# Designing an antibody Fv against Gin

The target is Gin, a bacterial inhibitor of sigma-G: MKNEDKLNVCISCNRDETIVPLVAITFAQQPTWICTQCLPTLIHEPQRLVEKFRSMDIDNTVDRQID

The starting Fv has these heavy (HC) and light (LC) chains: VH: QVQLQESGPGLVKPSETLSLTCTVSGGSISSGNYNWGWIRQPPGKGLEWIGSISRKLYTFYNPSLKSRVTISVDTSKNQFSLKMNSMTAADTAVYYCAREGKVRSENYRGLISNFFDYWGQGTLVTVSS VL: QSALTQPPSVSGAPGQRVAISCTGSSADTGGPILVHWYQQLPRTAPKLLIYGEGNRASGVPDRFSGSQSGTSASLVITGLQPEDEADYFCQSDLSFTVARVFGTGTKVTVL

Structure prediction before any mutation:
């Protein structure tokens, strides 16, 4: 159940669900969203999405160190 | 307290390969969940990200430089390195190494961004014959 | 040509408030971004001031604050001091790539 105060964003373009429809997926054990305009990228160029996820290092033990 | 220090030649001839090393002290390069990055600044100009390497050894490069850049890690020396092929006068700049942290948005689920919290002092690399 | 545009310069008298904008191109940012800010004193490395959604880095005075909305952000310096005279850069990640991008830079002059 989503918190009403928070929005989800497309993993590819970062637009939120008030701007574009989002499709929910599971990606690297994480709930993830992709918008309908970026879904063709997931279909045809999936390596671009994997690379972006690796750049963000999203996993269950994500280090959130903020100095 | 983590500290970073760039080392390498200050002068490179055109068409040659630049090789720089960043030595990390006050902490292990392999501990924590940080990336390690290279940023450059031509004299009197702005900052340009060159690339970063993750703890898991994935590399990420500026698309405009990707074809000639390689970043690597030597954990036994607590160092990471930059190689840039085919240097030209346009590559004359101060080169910085930096630690790259991550922050999640509190308002947008799935939004994560990278920032550079510790920087080396920079090393000037001049490309001339 | 950077995806994040800043004014080339801003100025203020000691004690005044200045603001520096950082504006993303719609073609490159697309959606909300997190914007980080750096101060670069003459002949020194950049220093992190603000990261994420207005978080100050350790040791940064509270007269520095950051805010953002959509693809734009602002760094505000209140109580402007002579030592605040420096170049300031914003930085984010592009929405459609793995690229980290720095803004065009702003010189702050204390009058």
């Amino acid at each position: 159940m989503k918190n009403e105060d928070k929005l989800n964003v497309c993993i590819s373009c970062n637009r939120d669900e008030t701007i574009v429809p989002l499709v929910a997926i599971t990606f690297a054990q994480q709930p993830t969203w992709i918008c309908t305009q970026c879904l063709p990228t997931l279909i045809h160029e999936p390596q671009r999405l994997v690379e972006k996820f690796r750049s963000m290092d999203i996993d269950n033990t994500v280090d959130r160190q903020i100095d | 307290q983590v500290q970073l220090q760039e080392s390498g030649p200050g002068l490179v001839k055109p068409s040659e390969t630049l090789s720089l090393t960043c030595t990390v002290s006050g902490g292990s390069i392999s501990s924590g969940n940080y990336n390690w990055g290279w940023i450059r600044q031509p004299p009197g100009k702005g900052l340009e990200w060159i690339g970063s390497i993750s703890r898991k050894l994935y590399t990420f490069y500026n698309p405009s430089l990707k074809s000639r850049v390689t970043i690597s890690v030597d954990t036994s020396k607590n160092q990471f390195s930059l190689k840039m092929n085919s240097m030209t006068a346009a590559d004359t700049a101060v080169y910085y190494c930096a630690r790259e942290g991550k922050v999640r948005s509190e308002n947008y689920r799935g939004l994560i961004s990278n920032f550079f919290d510790y920087w080396g002092q920079g090393t000037l690399v001049t490309v001339s014959s | 040509q950077s995806a994040l545009t800043q004014p080339p310069s801003v100025s203020g008298a000691p004690g005044q408030r200045v603001a520096i904008s950082c504006t993303g191109s719609s073609a490159d940012t697309g959606g909300p971004i997190l914007v980080h800010w750096y101060q670069q004193l003459p002949r020194t490395a950049p220093k992190l001031l603000i990261y994420g959604e207005g978080n100050r880095a350790s040791g940064v005075p509270d007269r520095f604050s950051g805010s953002q909305s959509g693809t734009s952000a602002s760094l505000v310096i209140t109580g402007l001091q002579p030592e605040d005279e420096a170049d300031y850069f914003c930085q984010s990640d592009l929405s459609f790539t793995v690229a980290r991008v720095f803004g065009t830079g702003t010189k702050v002059t204390v009058l």

The site spans target loop residues Lys6 to Asp16, the helix from Glu51 to Met56, and the acidic tail beyond it. Numbering is sequential along each chain, and residues without HC or LC belong to the target. All structures and outcomes are computed, and none has been confirmed by experiment.

## The rim of the site

What happens with valine in place of HC Gly32, which has no stable target contact? The mutant scores level with the start, which remains the running best. Valine finds no lasting partner either.

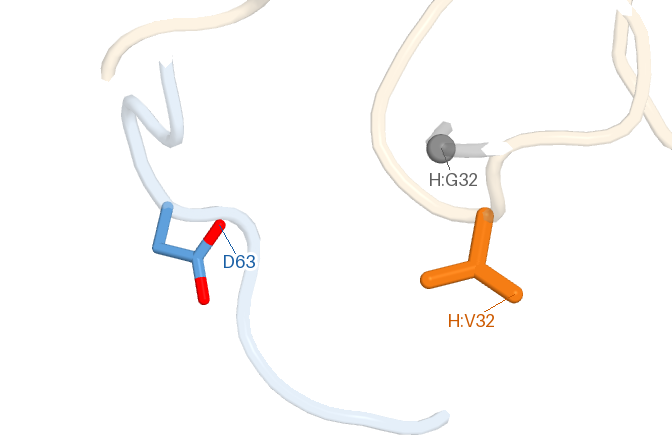
Valine in place of HC Gly32 near Asp63, with the old residue gray, the new one orange and the target blue. Throughout, dashed lines are the polar contacts of just the one model drawn; some don't hold up in repeat predictions, and the text doesn't count them.

What about serine in place of HC Asn107, tyrosine in place of LC Gly30 and asparagine in place of LC Asp93? Asn107 of the HC shares a backbone hydrogen bond with Leu7, LC Gly30 grazes Cys13 and Arg15, and LC Asp93 has no stable contact. The mutant scores above the start and becomes the running best. The serine loses the backbone bond and the asparagine gains nothing, but LC Tyr30 lies against Cys13 and Arg15. That added surface may help, though no mutation is tested alone.

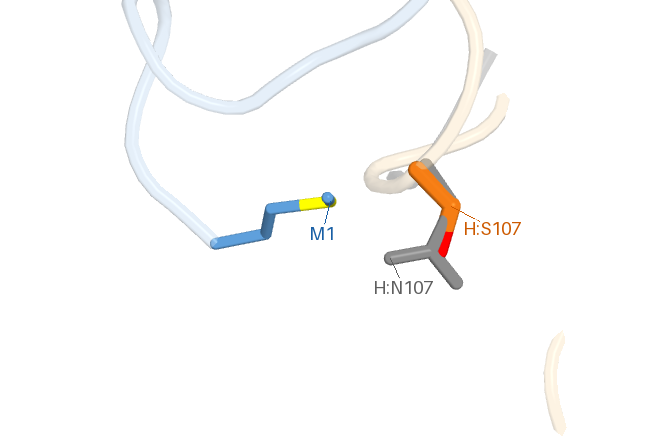
Serine in place of HC Asn107, with Met1.

How does the design fare with aspartate in place of HC Arg55, arginine in place of HC Tyr58 and asparagine in place of LC Gly31? The old residues respectively brush Asp57, rest against Arg54 and skim Cys13 to Arg15. The calculation strongly disfavors the combination. HC Arg58 pairs with Asp57 but sits beside the like-charged Arg54, while HC Asp55 has no partner and LC Asn31 only grazes Asn14. HC Lys56 also loses its salt bridge to Asp57. Misplaced charge is a plausible cause.

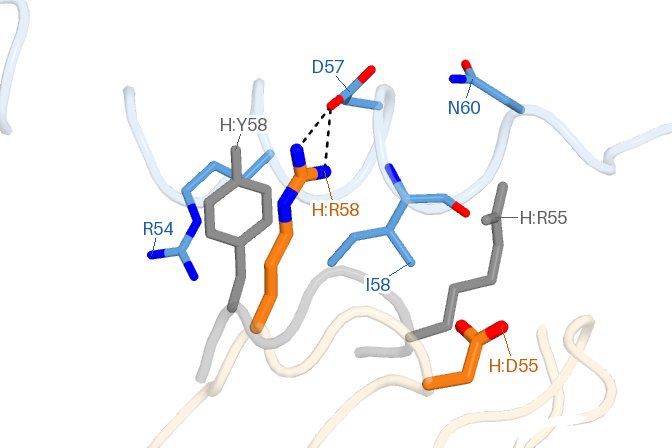
Arginine in place of HC Tyr58 and aspartate in place of HC Arg55, with Arg54 and Asp57.

And isoleucine in place of HC Glu106, which only brushes Lys6, with serine in place of LC Gly31, lightly touching Cys13 to Arg15? This mutant scores far below the running best. The serine hydrogen-bonds to the Cys13 backbone and the isoleucine hardly engages, while HC Arg109 loses its bond to the Lys6 backbone and LC Tyr30 leaves Cys13. Both mutants that replace LC Gly31 fare badly, so the loop may need glycine there, although each carries other mutations.

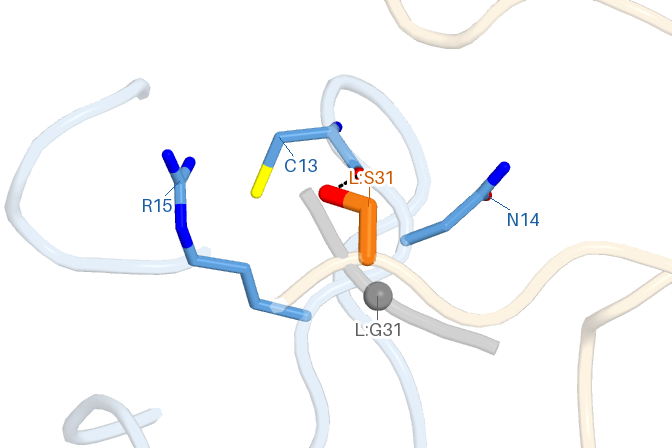
Serine in place of LC Gly31, with Cys13, Asn14 and Arg15.

Does aspartate in place of LC Asn55, a residue with no stable contact, make a difference? It is predicted to be tolerated, and the running best stays. The aspartate also goes unpartnered, and HC Lys56 loses its bridge to Asp57 at no evident cost.

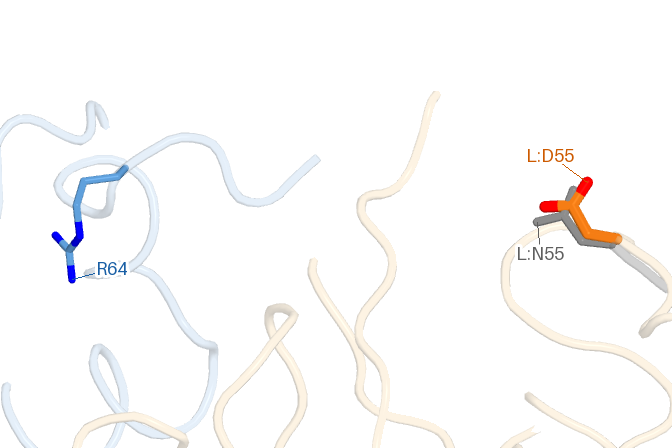
Aspartate in place of LC Asn55, with Arg64.

## Around Asp57 and Cys13

What follows from arginine in place of HC Tyr58, glutamate in place of HC Lys102 and serine in place of HC Arg104? The tyrosine rests on Arg54, the lysine touches Met56 and forms a salt bridge with Asp57, and the old arginine skims Ile58, Val62 and Asp63. The set is predicted to be damaging. HC Arg58 bonds to the Arg54 backbone but again brings like charges together, HC Glu102 loses the salt bridge, and HC Ser104 has no stable contact. Stripping positive charge from beside an acidic tail probably contributes.

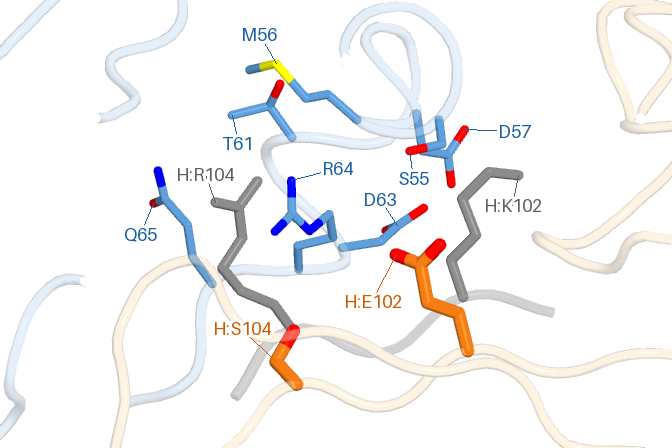
Glutamate in place of HC Lys102 and serine in place of HC Arg104, with Asp57, Asp63 and Arg64.

How about proline in place of LC Leu94, whose backbone bonds to Lys52, and alanine in place of LC Ser95, which touches Cys13 and bonds to its backbone? The calculation favors the pair, and it becomes the running best. Proline keeps the Lys52 bond, and alanine stays against Cys13 without the hydrogen bond. LC Phe96 now reaches Cys38, and HC Leu111 meets Asn14. Proline may hold CDR-L3 in a suitable shape.

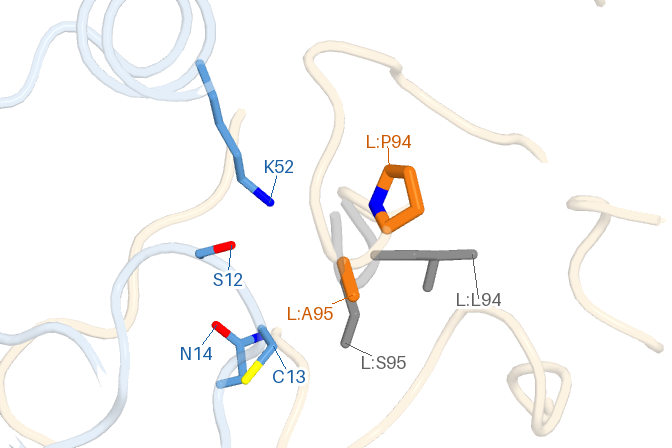
Alanine in place of LC Ser95 and proline in place of LC Leu94, with Cys13 and Lys52.

HC Arg55 now forms salt bridges with Asp57 and Asp59, so what does tyrosine in its place do? The mutation is predicted to be advantageous and is carried forward. Tyrosine both hydrogen-bonds to Asp57 and lies against it, and HC Lys56 regains its bridge to that residue. Farther along the tail, HC Gly32 bonds to Gln65 and HC Tyr34 meets Ile66. A polar ring apparently suits this spot, with the neighboring lysine supplying the charge.

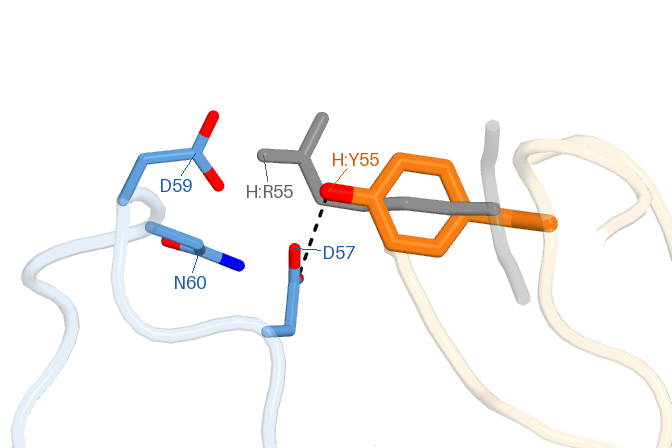
Tyrosine in place of HC Arg55, with Asp57, Asp59 and Asn60.

## The target's helix and tail

What is the effect of alanine in place of HC Arg99, the salt-bridge partner of Asp67? The mutant scores below the running best. Alanine makes no stable contact, and HC Gly32 and HC Tyr34 lose contacts with Gln65 and Ile66. The arginine probably anchors the tip of the tail.

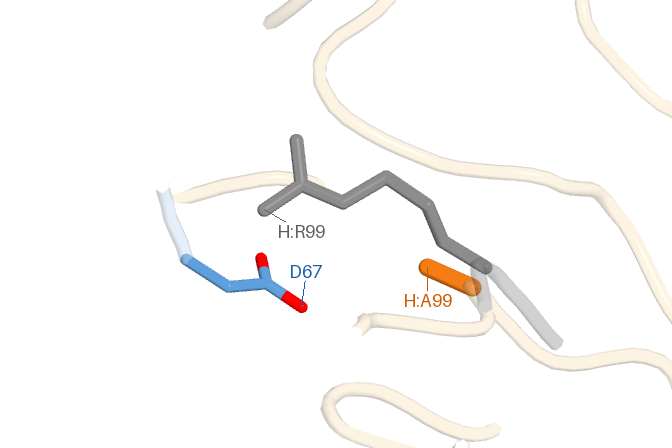
Alanine in place of HC Arg99, with Asp67.

What of methionine in place of HC Phe60, arginine in place of LC Tyr30 and leucine in place of LC Arg100? The phenylalanine covers Glu51, Arg54 and Ser55, the tyrosine rests on Arg15, and the old arginine hydrogen-bonds to the side chain and backbone of Ser55. The prediction is that these are severely damaging. Methionine reaches only Ser55, leucine loses both bonds, and LC Arg30 puts positive charge against Arg15. Any of the three could contribute.

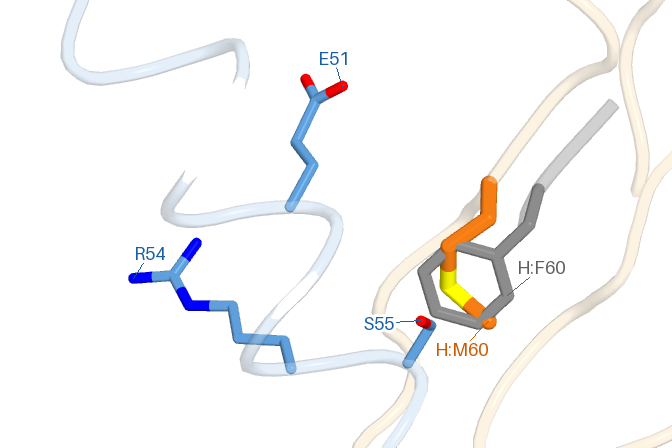
Methionine in place of HC Phe60, with Glu51, Arg54 and Ser55.

HC Arg104 now bonds to the backbones of Ile58, Asn60 and Asp63, so how does histidine in its place compare? The calculation disfavors it. Histidine touches Thr61 and bonds to Asp63, but the links to Ile58 and Asn60 vanish. Arginine's reach and multiple hydrogen-bond donors seem to matter.

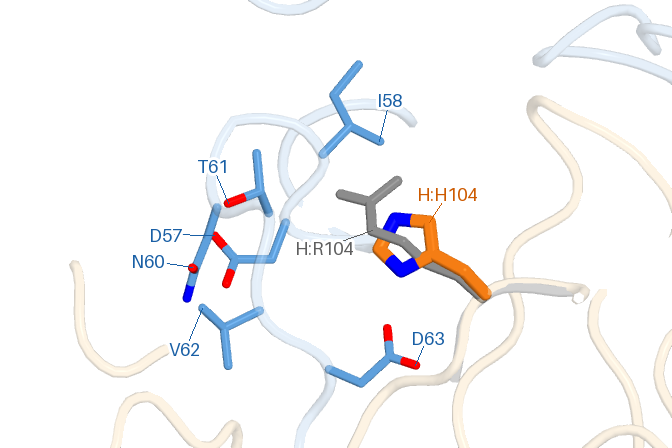
Histidine in place of HC Arg104, with Ile58, Asn60, Thr61 and Asp63.

What happens with glycine in place of HC Tyr58, whose ring lies on Arg54? This scores below the running best. Glycine has no stable contact, and although HC Leu57 moves against Arg54 and Asp57, contacts with Gln65 and Ile66 are lost. With the arginine mutants, this suggests that Arg54 is best met by an uncharged ring.

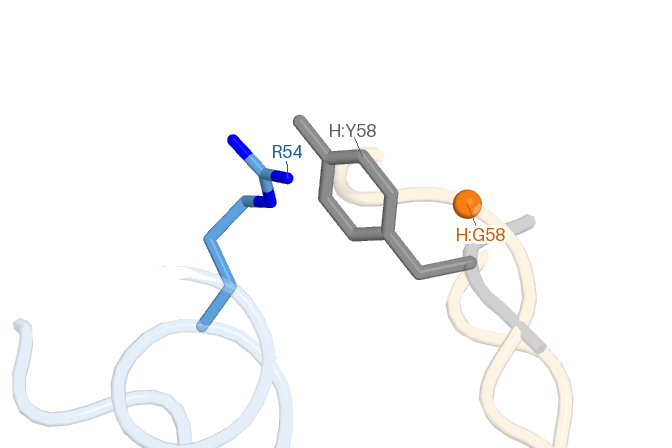
Glycine in place of HC Tyr58, with Arg54.

## The CDR3 loops

What about restoring asparagine in place of HC Ser107, which grazes Lys6 and Leu7, and serine in place of LC Ala95, which sits against Cys13? The score is essentially unchanged, and the running best is kept. Serine recovers its bond to the Cys13 backbone, while asparagine makes only glancing contact. This hints that the earlier gains owe more to the accompanying mutations, such as LC Tyr30 and LC Pro94.

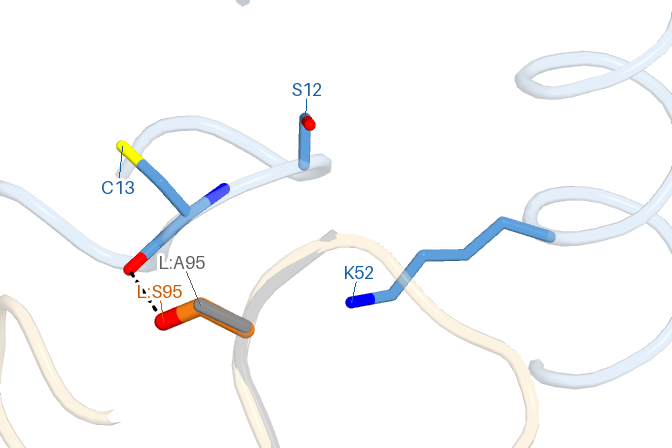
Serine in place of LC Ala95, with Ser12, Cys13 and Lys52.

HC Lys102 bonds to the backbones of Asp57, Asn60 and Gln65, so what does tryptophan in place of it bring? It is predicted to be damaging. The ring touches Asp59 and Val62 through Gln65 and keeps the Gln65 backbone bond, but the other two disappear, as does the bridge from HC Lys56 to Asp59. Broader contact apparently cannot replace a positive donor, which also fits the glutamate mutant.

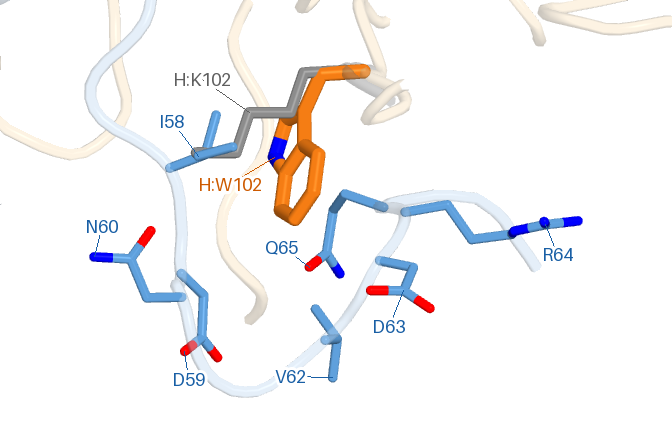
Tryptophan in place of HC Lys102, with Asp59 and Val62 to Gln65.

How does the design respond to glutamine in place of HC Arg104, with its backbone bonds along the tail, and leucine in place of HC Phe115, which rests on Ile66? The mutant scores far below the running best. Leucine still touches Ile66, but glutamine merely brushes the target, and HC Tyr34 loses contacts with Ile66 and Asp67. Given the histidine result, losing arginine probably explains at least part of the drop.

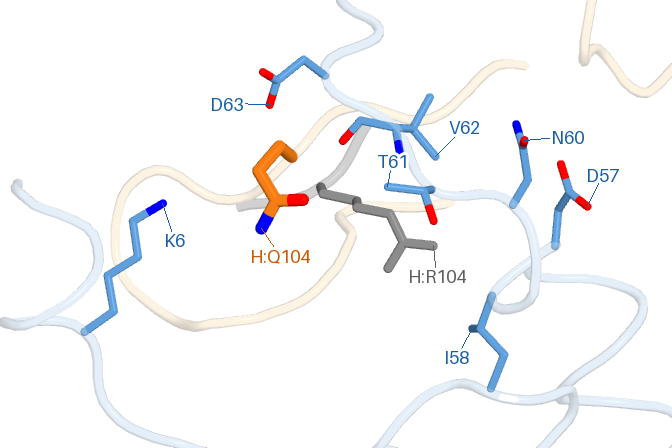
Glutamine in place of HC Arg104, with Ile58, Asn60, Val62 and Asp63.

## What the target wants

The overall best carries HC Tyr55 and Ser107 with LC Tyr30, Asn93, Pro94 and Ala95. It scores far above the start, and its interface is modelled with confidence.

Its sequences are: VH: QVQLQESGPGLVKPSETLSLTCTVSGGSISSGNYNWGWIRQPPGKGLEWIGSISYKLYTFYNPSLKSRVTISVDTSKNQFSLKMNSMTAADTAVYYCAREGKVRSESYRGLISNFFDYWGQGTLVTVSS VL: QSALTQPPSVSGAPGQRVAISCTGSSADTYGPILVHWYQQLPRTAPKLLIYGEGNRASGVPDRFSGSQSGTSASLVITGLQPEDEADYFCQSNPAFTVARVFGTGTKVTVL

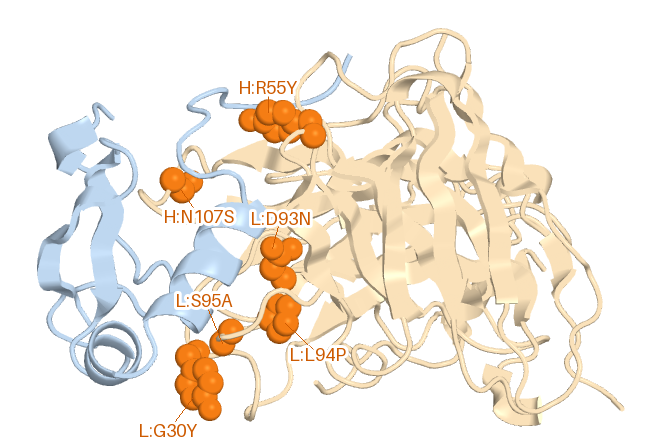
The final complex, with the target pale blue, the binder pale orange and side chains that differ from the start as orange spheres.

Along the acidic tail, the predictions favor long, positive side chains at HC Arg99, Lys102 and Arg104, with tyrosine at HC position 55 against Asp57. On the helix they favor a ring at HC Tyr58 and, less certainly, HC Phe60 and the hydrogen bonds of LC Arg100. Near Cys13 and Arg15, the evidence from combined mutations points to LC Tyr30, Gly31 and Pro94, with a small residue at LC position 95. HC Tyr108 and Arg109 hold the target's early loop in the model, but neither is varied.

The predictions argue against positive charge facing Arg54 or Arg15, new acidic residues beside Asp57, and trading the tail's hydrogen-bond partners for shorter or bulkier side chains.